A small protein surface that sets exposed aromatic rings among charged loops poses a mixed chemical problem. A binder has to cover the rings with something nonpolar while compensating nearby charges for the water they lose. The target here is a bacterial putative cold shock protein A, and the binder is an antibody Fv. All structures and outcomes are computed, so every statement about binding is a prediction from a model.

Target sequence: MERGVVKWFDEEKGYGFVQSDVQSKDFFVHRSNVEDIEGVLEKGQRVEFEIGEGKRGPMAINVRSLQEEQA

Starting design: VH: QVQLQQSGPEVVKPGASVKMSCKASGYNFRRYKMHWVRQKPGQGLDWIGYINPRNDDTDYDEKFKGKATLTSDTSTSTAYMELSSLRSEDTAVYYCARVEITYDIPSIFLYWGQGTLVTVSS VL: DIVMTQSPDSLAVSLGERVTMNCKSSQSLYNYYLDRNDLAWYQQKPGQSPKLLIYWASKRASGVPDRFSGSGSGTDFTLTISSVQAEDVAVYYCQQDYPGRTFGGGTKLEIK

Structure prediction before any mutation:
Amino acid sequence: MERGVVKWFDEEKGYGFVQSDVQSKDFFVHRSNVEDIEGVLEKGQRVEFEIGEGKRGPMAINVRSLQEEQA
Amino acid sequence: QVQLQQSGPEVVKPGASVKMSCKASGYNFRRYKMHWVRQKPGQGLDWIGYINPRNDDTDYDEKFKGKATLTSDTSTSTAYMELSSLRSEDTAVYYCARVEITYDIPSIFLYWGQGTLVTVSS
Amino acid sequence: DIVMTQSPDSLAVSLGERVTMNCKSSQSLYNYYLDRNDLAWYQQKPGQSPKLLIYWASKRASGVPDRFSGSGSGTDFTLTISSVQAEDVAVYYCQQDYPGRTFGGGTKLEIK
Repeated sequence: MERGVVKWFDEEKGYGFVQSDVQSKDFFVHRSNVEDIEGVLEKGQRVEFEIGEGKRGPMAINVRSLQEEQA
Repeated sequence: QVQLQQSGPEVVKPGASVKMSCKASGYNFRRYKMHWVRQKPGQGLDWIGYINPRNDDTDYDEKFKGKATLTSDTSTSTAYMELSSLRSEDTAVYYCARVEITYDIPSIFLYWGQGTLVTVSS
Repeated sequence: DIVMTQSPDSLAVSLGERVTMNCKSSQSLYNYYLDRNDLAWYQQKPGQSPKLLIYWASKRASGVPDRFSGSGSGTDFTLTISSVQAEDVAVYYCQQDYPGRTFGGGTKLEIK
């Protein structure tokens, strides 16, 4: 289970990238692996995700929003 | 049923401005960008720009910056385009269009309004 | 800017003939991450709004007759109508979605 931030997401093409809090690389995310009903992510959104195997290498799967945490 | 109903034709003089509307129905207006496309008489299609009703974000093709202004009103599910400083070369049909966004269909213009004819004549 | 070039500008064919028209882009339209070409074809009949025919270069939109097919990849794309019918009289536009939304100049199809 990884945590990170949405680097960018093209809502019309249905894909983007998430930046892991701990790893030095970005992970591809497709809207089909976003657990929200609308399958949309926004830049800067905090997320939880798993690393799965994609056609082009590791990708983010089971992506869901992290609730806003109290500071 | 997704429908995009555009306002009626406009005849205006050079130098005037015109504001046209695109009323959306059959879907959640805030979830989809509204795109605008120009077609001059007997010519092809030119992408103008979009507005995102969720946050009022806009983007314009370079040749329409300063000419077109895109706004929306989520309470009426209506997108607007204002064209300023009209010249005869701005005579065209103006379409609103929305992409389809599903897992199996990419960002393509599936839904089109019927078009608004703007005629600029002296 | 991506330039989309369609050819020919117009053509006239007999009913039942096979028609091929071309679209070239100045840059590859292959989307590596989505593994598809971001290229669509539209049909516009006189006095009507454009209608989507083909997306991802080769996939027919819902309700589009089997006689319409698209092919190609990268920078070179083709729309084919296997047996032209009278209702196919229209202008056909290709369109790319990278970095913006650019249309080709169109190919006008007429029946002679």

Numbering is sequential along each chain. Binder residues carry HC (heavy chain) or LC (light chain), and unprefixed residues belong to the target. At the start, LC CDR1 lies against the strand residues Y15, F17 and F28 and reaches R56, while the HC loops gather around E11 and E12.

With LC Y33→M, the modelled interface deteriorates. Methionine touches Y15, F17 and F28 just as tyrosine does, but a flexible chain probably fits these rings less well than another ring. Elsewhere, the salt bridge from HC R31 to E38 disappears.

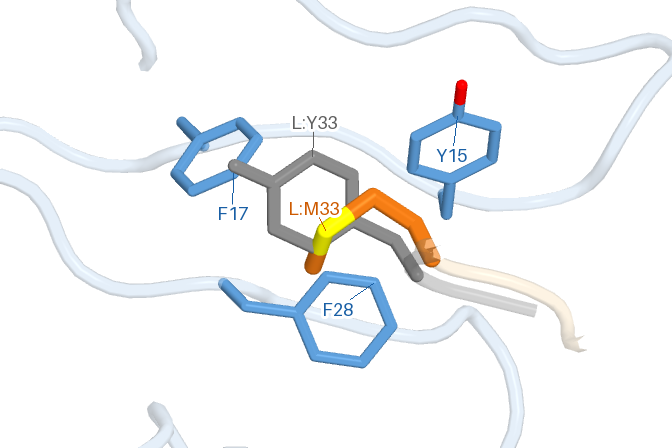
LC Y33→M beside Y15, F17 and F28, with the old side chain gray, the new one orange and the target's residues blue. Only one of the repeated predictions is pictured each time, with dashes for its possible hydrogen bonds; the text counts only contacts that most of the models share.

LC Y33→W is predicted to improve binding. Tryptophan keeps the contacts with Y15, F17 and F28 and also reaches R56. Its broader ring plausibly covers more of the aromatic patch and offers a face to the arginine. This variant becomes the running best.

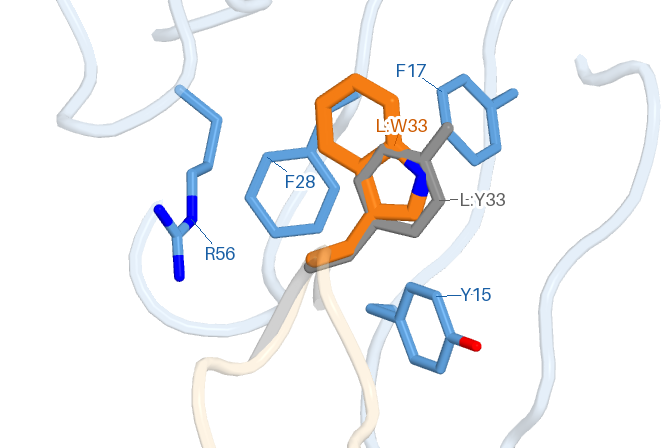
LC Y33→W with Y15, F17, F28 and R56.

For HC Y32→R/HC R54→Y/LC Y32→F, predicted affinity is lower. Tyrosine at HC 54 gives up the salt bridges to E11 and E42, the likeliest cause. HC 32 has no lasting contact in either form, and LC F32 preserves the hold on R56.

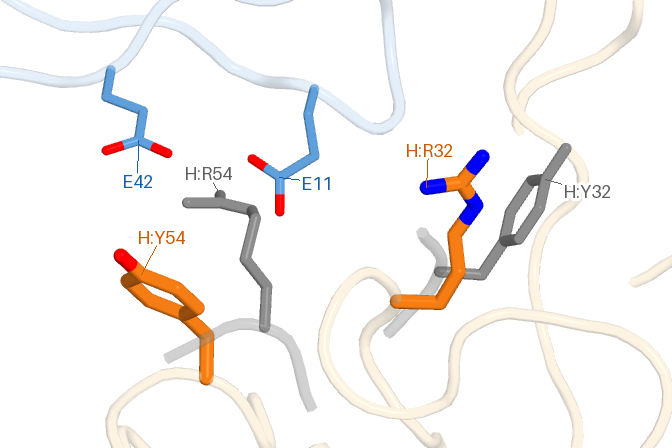
HC R54→Y and HC Y32→R, with E11 and E42.

LC Y32→R is predicted to impair binding. The backbone hydrogen bond and packing against R56 both survive, so the contacts alone do not explain it. Placing one positive charge beside another may be the cost.

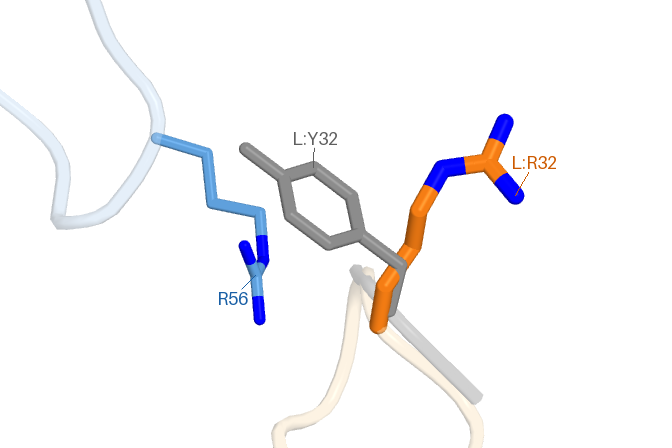
LC Y32→R next to R56.

HC Y103→R leaves the modelled interface about level. The tyrosine has no stable contact in the running best, whereas arginine hydrogen-bonds to the backbone of R31, V34 and D36. Such bonds may merely replace those made with water. The mutation is not kept.

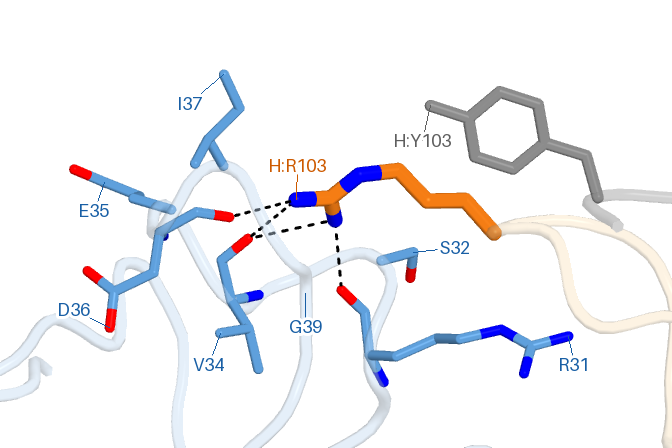
HC Y103→R near R31, V34, D36 and their neighbours.

HC Y32→R/HC Y103→R/HC I105→G also makes little predicted difference. HC R103 now lies against S32 and bonds to its backbone, which suggests it has no fixed partner. The other two positions stay clear of the target, and the running best stands.

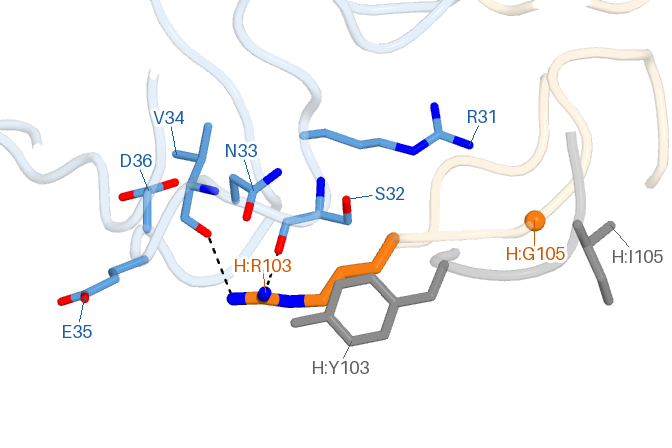
HC Y103→R and HC I105→G near S32 and its neighbours, with the old binder overlaid on the new pose.

With HC S107→N/LC Y32→W/LC L34→R, predicted affinity is far lower, and the model cannot place the binder reliably. In the running best, these positions contact E12, R56, and Y15 with F28, respectively. A charge replacing leucine on the aromatic patch is one suspect, though the larger side chains elsewhere could also crowd the site.

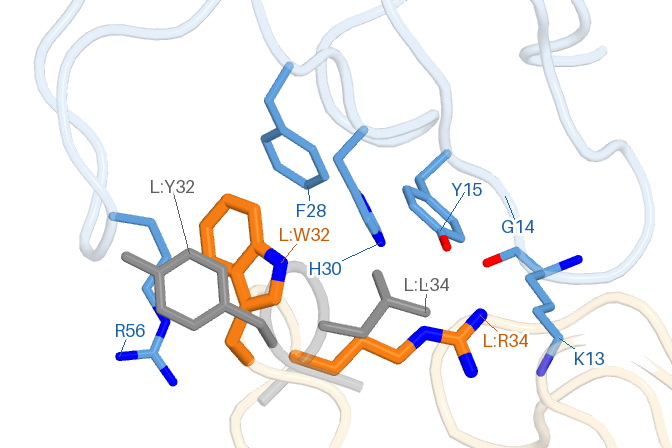
LC L34→R and LC Y32→W overlaid on the earlier pose, with Y15, F28 and R56.

HC R54→K/LC D38→S/LC Y98→R makes the modelled interface deteriorate. Lysine still pairs with E11 and E42 but lacks arginine's packing on E42. Serine drops the salt bridge to K13, and LC 98 loses its faint contact with K13 and Y15. Any of these losses could contribute.

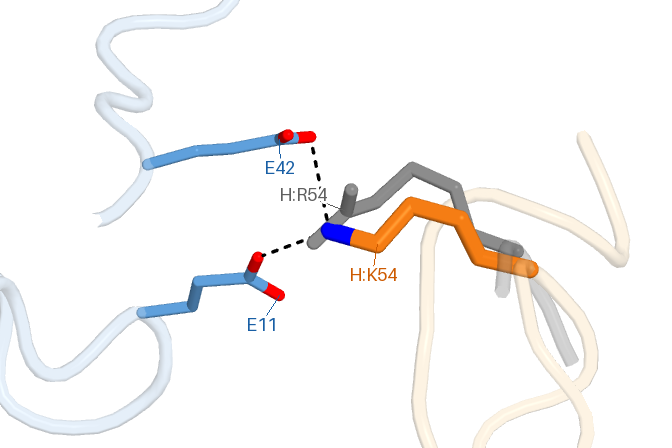
HC R54→K with E11 and E42.

LC D97→N is predicted to impair binding. The backbone hydrogen bond to K13 remains, and HC I101 even gains contact with R31. The contacts give no clear cause, although removing a negative charge near K13 may matter.

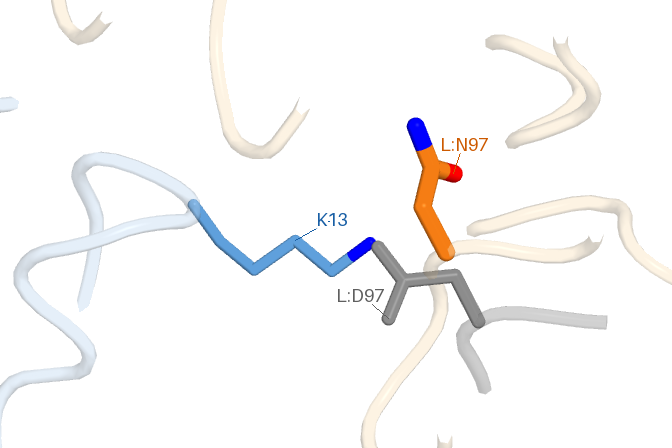
LC D97→N beside K13.

After HC R54→N/LC Y30→N/LC L34→P, the modelled interface deteriorates sharply, leaving no trustworthy pose. The replaced residues supply the salt bridges to E11 and E42, a hydrogen bond to R56, and packing on Y15 and F28. Asparagine is probably too short at either position, and proline may distort the loop.

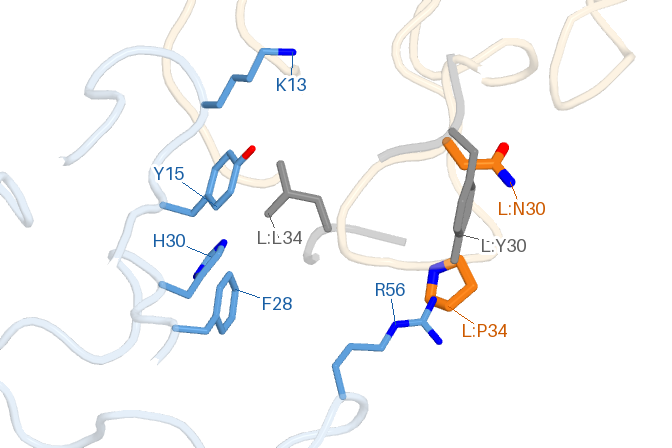
LC L34→P and LC Y30→N overlaid on the earlier pose, with Y15, F28 and R56.

HC R31→K/HC R54→M/LC Y30→K gives much lower predicted affinity, again without a dependable pose. Lysine could in principle retain the HC 31 pairing with E38. Methionine, however, cannot form salt bridges with E11 and E42, and LC K30 puts a cation where tyrosine bonds to R56.

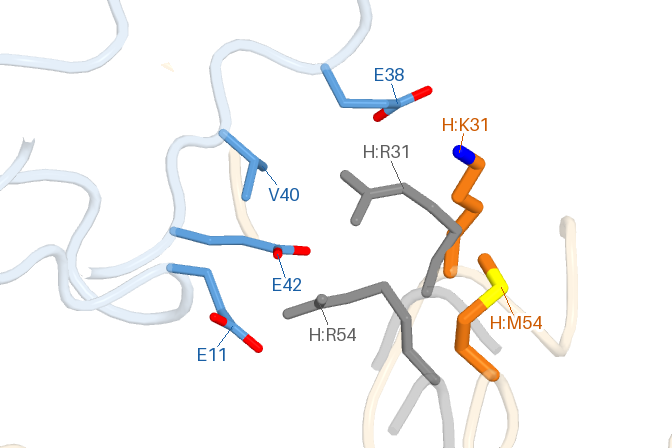
HC R54→M and HC R31→K, with E11, E38 and E42.

With HC Y103→R/HC I108→F/LC D97→N, the modelled interface improves. Neither HC position holds a steady contact before or after, and LC 97 keeps its backbone bond to K13, so the contacts leave the gain unexplained. Alone, HC Y103→R is neutral and LC D97→N is unfavorable. HC F108 might help shape its loop, but no variant isolates it. All three enter the running best.

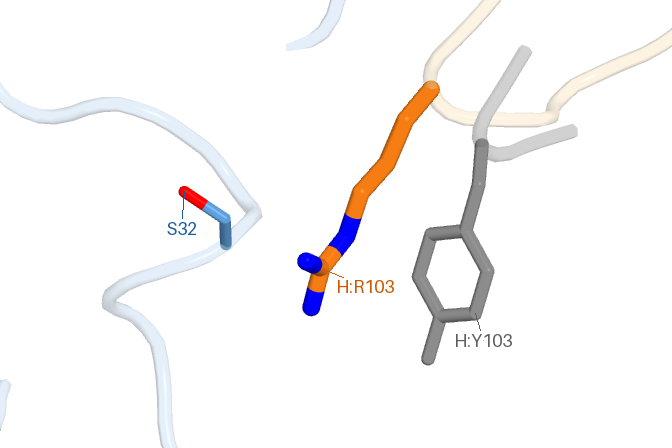
HC Y103→R near S32.

HC I101→T/LC L34→I/LC D35→G is predicted to impair binding severely. Glycine abandons the salt bridges to K55 and R56, and although isoleucine still touches Y15, LC W33 no longer does. HC T101 gains packing on E12 and a backbone bond to R31, and HC R103 and HC S107 also add contacts. These apparently cannot offset the disruption of LC CDR1.

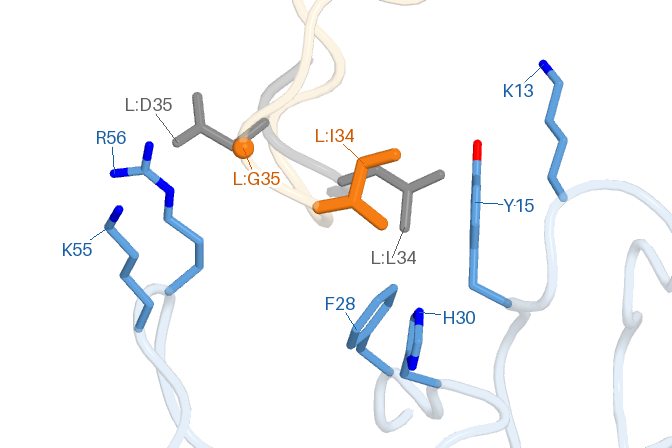
LC L34→I and LC D35→G, with Y15, K55 and R56.

For LC Y32→F/LC D38→E/LC R101→Y, predicted affinity is higher. Phenylalanine holds R56 as before, suggesting the hydroxyl is dispensable. LC 38 trades its salt bridge with K13 for packing, and LC 101 trades its salt bridge with E12 for a hydrogen bond. HC S107 and LC L34 also close in on K13. A snugger fit around this loop may explain the gain, though the credit cannot be divided. This is the new running best.

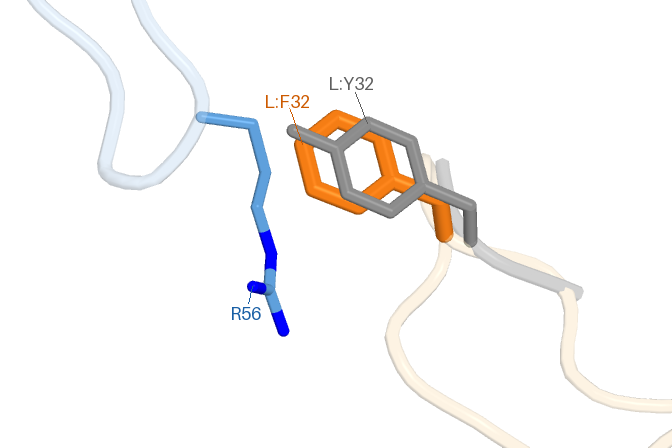
LC Y32→F against R56.

HC R54→P/LC Y30→S/LC N31→E is predicted to impair binding greatly, and no credible pose emerges. Proline removes the charge that pairs with E11 and E42, while serine probably falls short of R56. Glutamate replaces the amide that hydrogen-bonds to Y15, so several parts of the interface are disturbed at once.

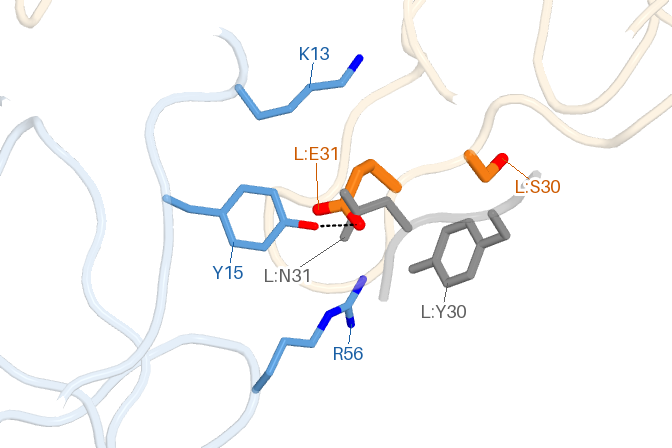
LC N31→E and LC Y30→S, with K13, Y15 and R56.

With HC R31→L/HC I101→V/LC Y98→V, the modelled interface deteriorates. Leucine packs on E38, which the arginine only grazes, and HC V101 keeps E12 while adding a backbone bond to R31. LC V98 no longer brushes Y15, however, and LC L34 leaves K13. Looser packing there is a possible cause.

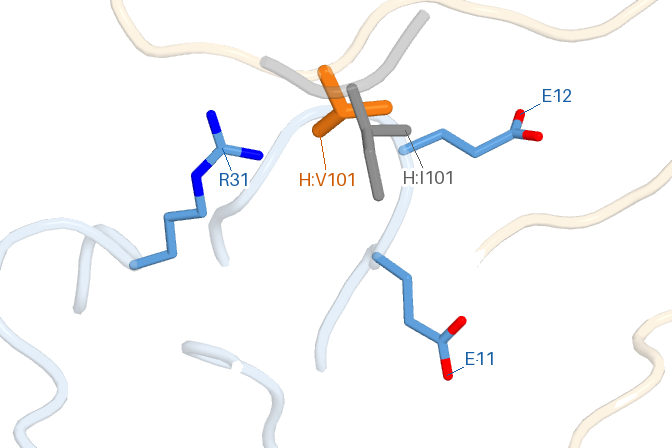
HC I101→V with E11, E12 and R31.

LC L34→I/LC R36→Y/LC Y101→R yields far lower predicted affinity. Isoleucine retains Y15 but loses K13 and F28, perhaps because its branch sits closer to the backbone than leucine's. LC 36 loses a marginal contact with K13. Salt bridges form from LC R101 to E12 and from LC E38 to K13, yet they do not rescue the variant.

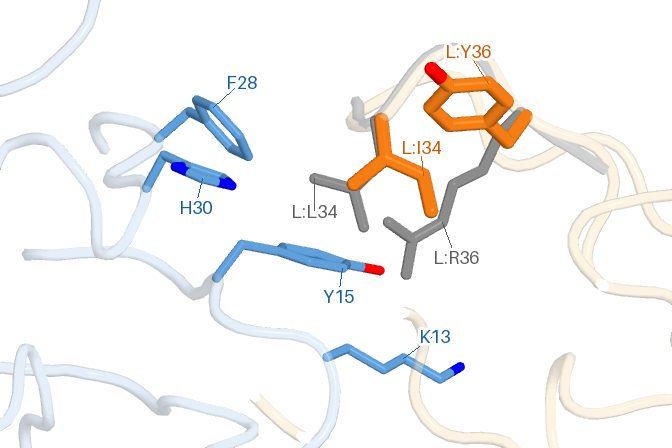
LC L34→I and LC R36→Y, with K13, Y15 and F28.

Under HC R54→N/HC S107→T/LC N97→L, the modelled interface deteriorates markedly. Threonine adds packing on E12 to that on K13, and leucine preserves the backbone bond to K13. The visible loss is at HC 54, where asparagine engages neither E11 nor E42, making it the leading suspect.

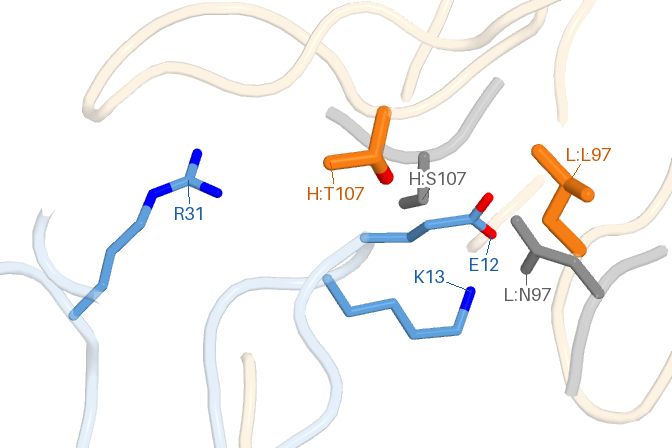
HC S107→T and LC N97→L, with E12, K13 and R31.

The overall best therefore carries HC Y103→R/HC I108→F/LC Y32→F/LC Y33→W/LC D38→E/LC D97→N/LC R101→Y. Its interface is modelled with confidence, and its predicted affinity is far higher than that of the starting design.

Final design: VH: QVQLQQSGPEVVKPGASVKMSCKASGYNFRRYKMHWVRQKPGQGLDWIGYINPRNDDTDYDEKFKGKATLTSDTSTSTAYMELSSLRSEDTAVYYCARVEITRDIPSFFLYWGQGTLVTVSS VL: DIVMTQSPDSLAVSLGERVTMNCKSSQSLYNFWLDRNELAWYQQKPGQSPKLLIYWASKRASGVPDRFSGSGSGTDFTLTISSVQAEDVAVYYCQQNYPGYTFGGGTKLEIK

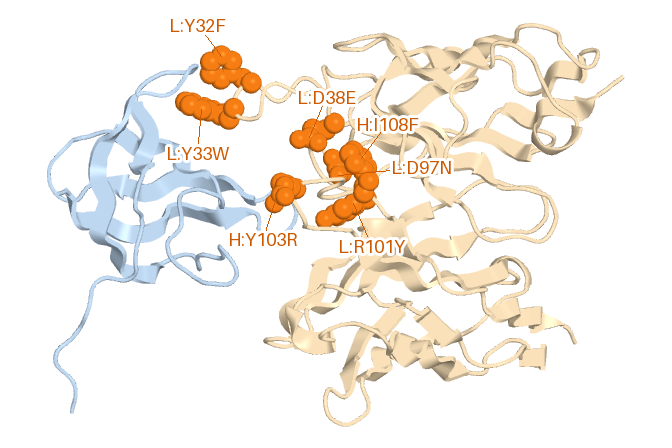
The whole final complex, with the target pale blue, the binder pale orange and the side chains that differ from the start as orange spheres.

Against this target, the predictions favor a broad aromatic at LC 33 to cover Y15, F17 and F28, with leucine beside it at LC 34. Around R56 they favor tyrosine at LC 30, a ring at LC 32 and aspartate at LC 35, while LC N31 bonds to Y15. Arginine at HC 54 suits the acidic pair E11 and E42. Around E12 and K13, the best model relies on packing and hydrogen bonds, including those from LC E38, LC N97, LC Y101 and HC H35.

The predictions argue against a flexible chain at LC 33 or a positive charge at LC 32, both tested alone. Every variant that replaces HC R54, LC Y30 or LC L34 also fares worse, though always alongside other mutations. Extra hydrogen bonds or salt bridges do not reliably improve the modelled interface, especially when packing on the aromatic patch is lost.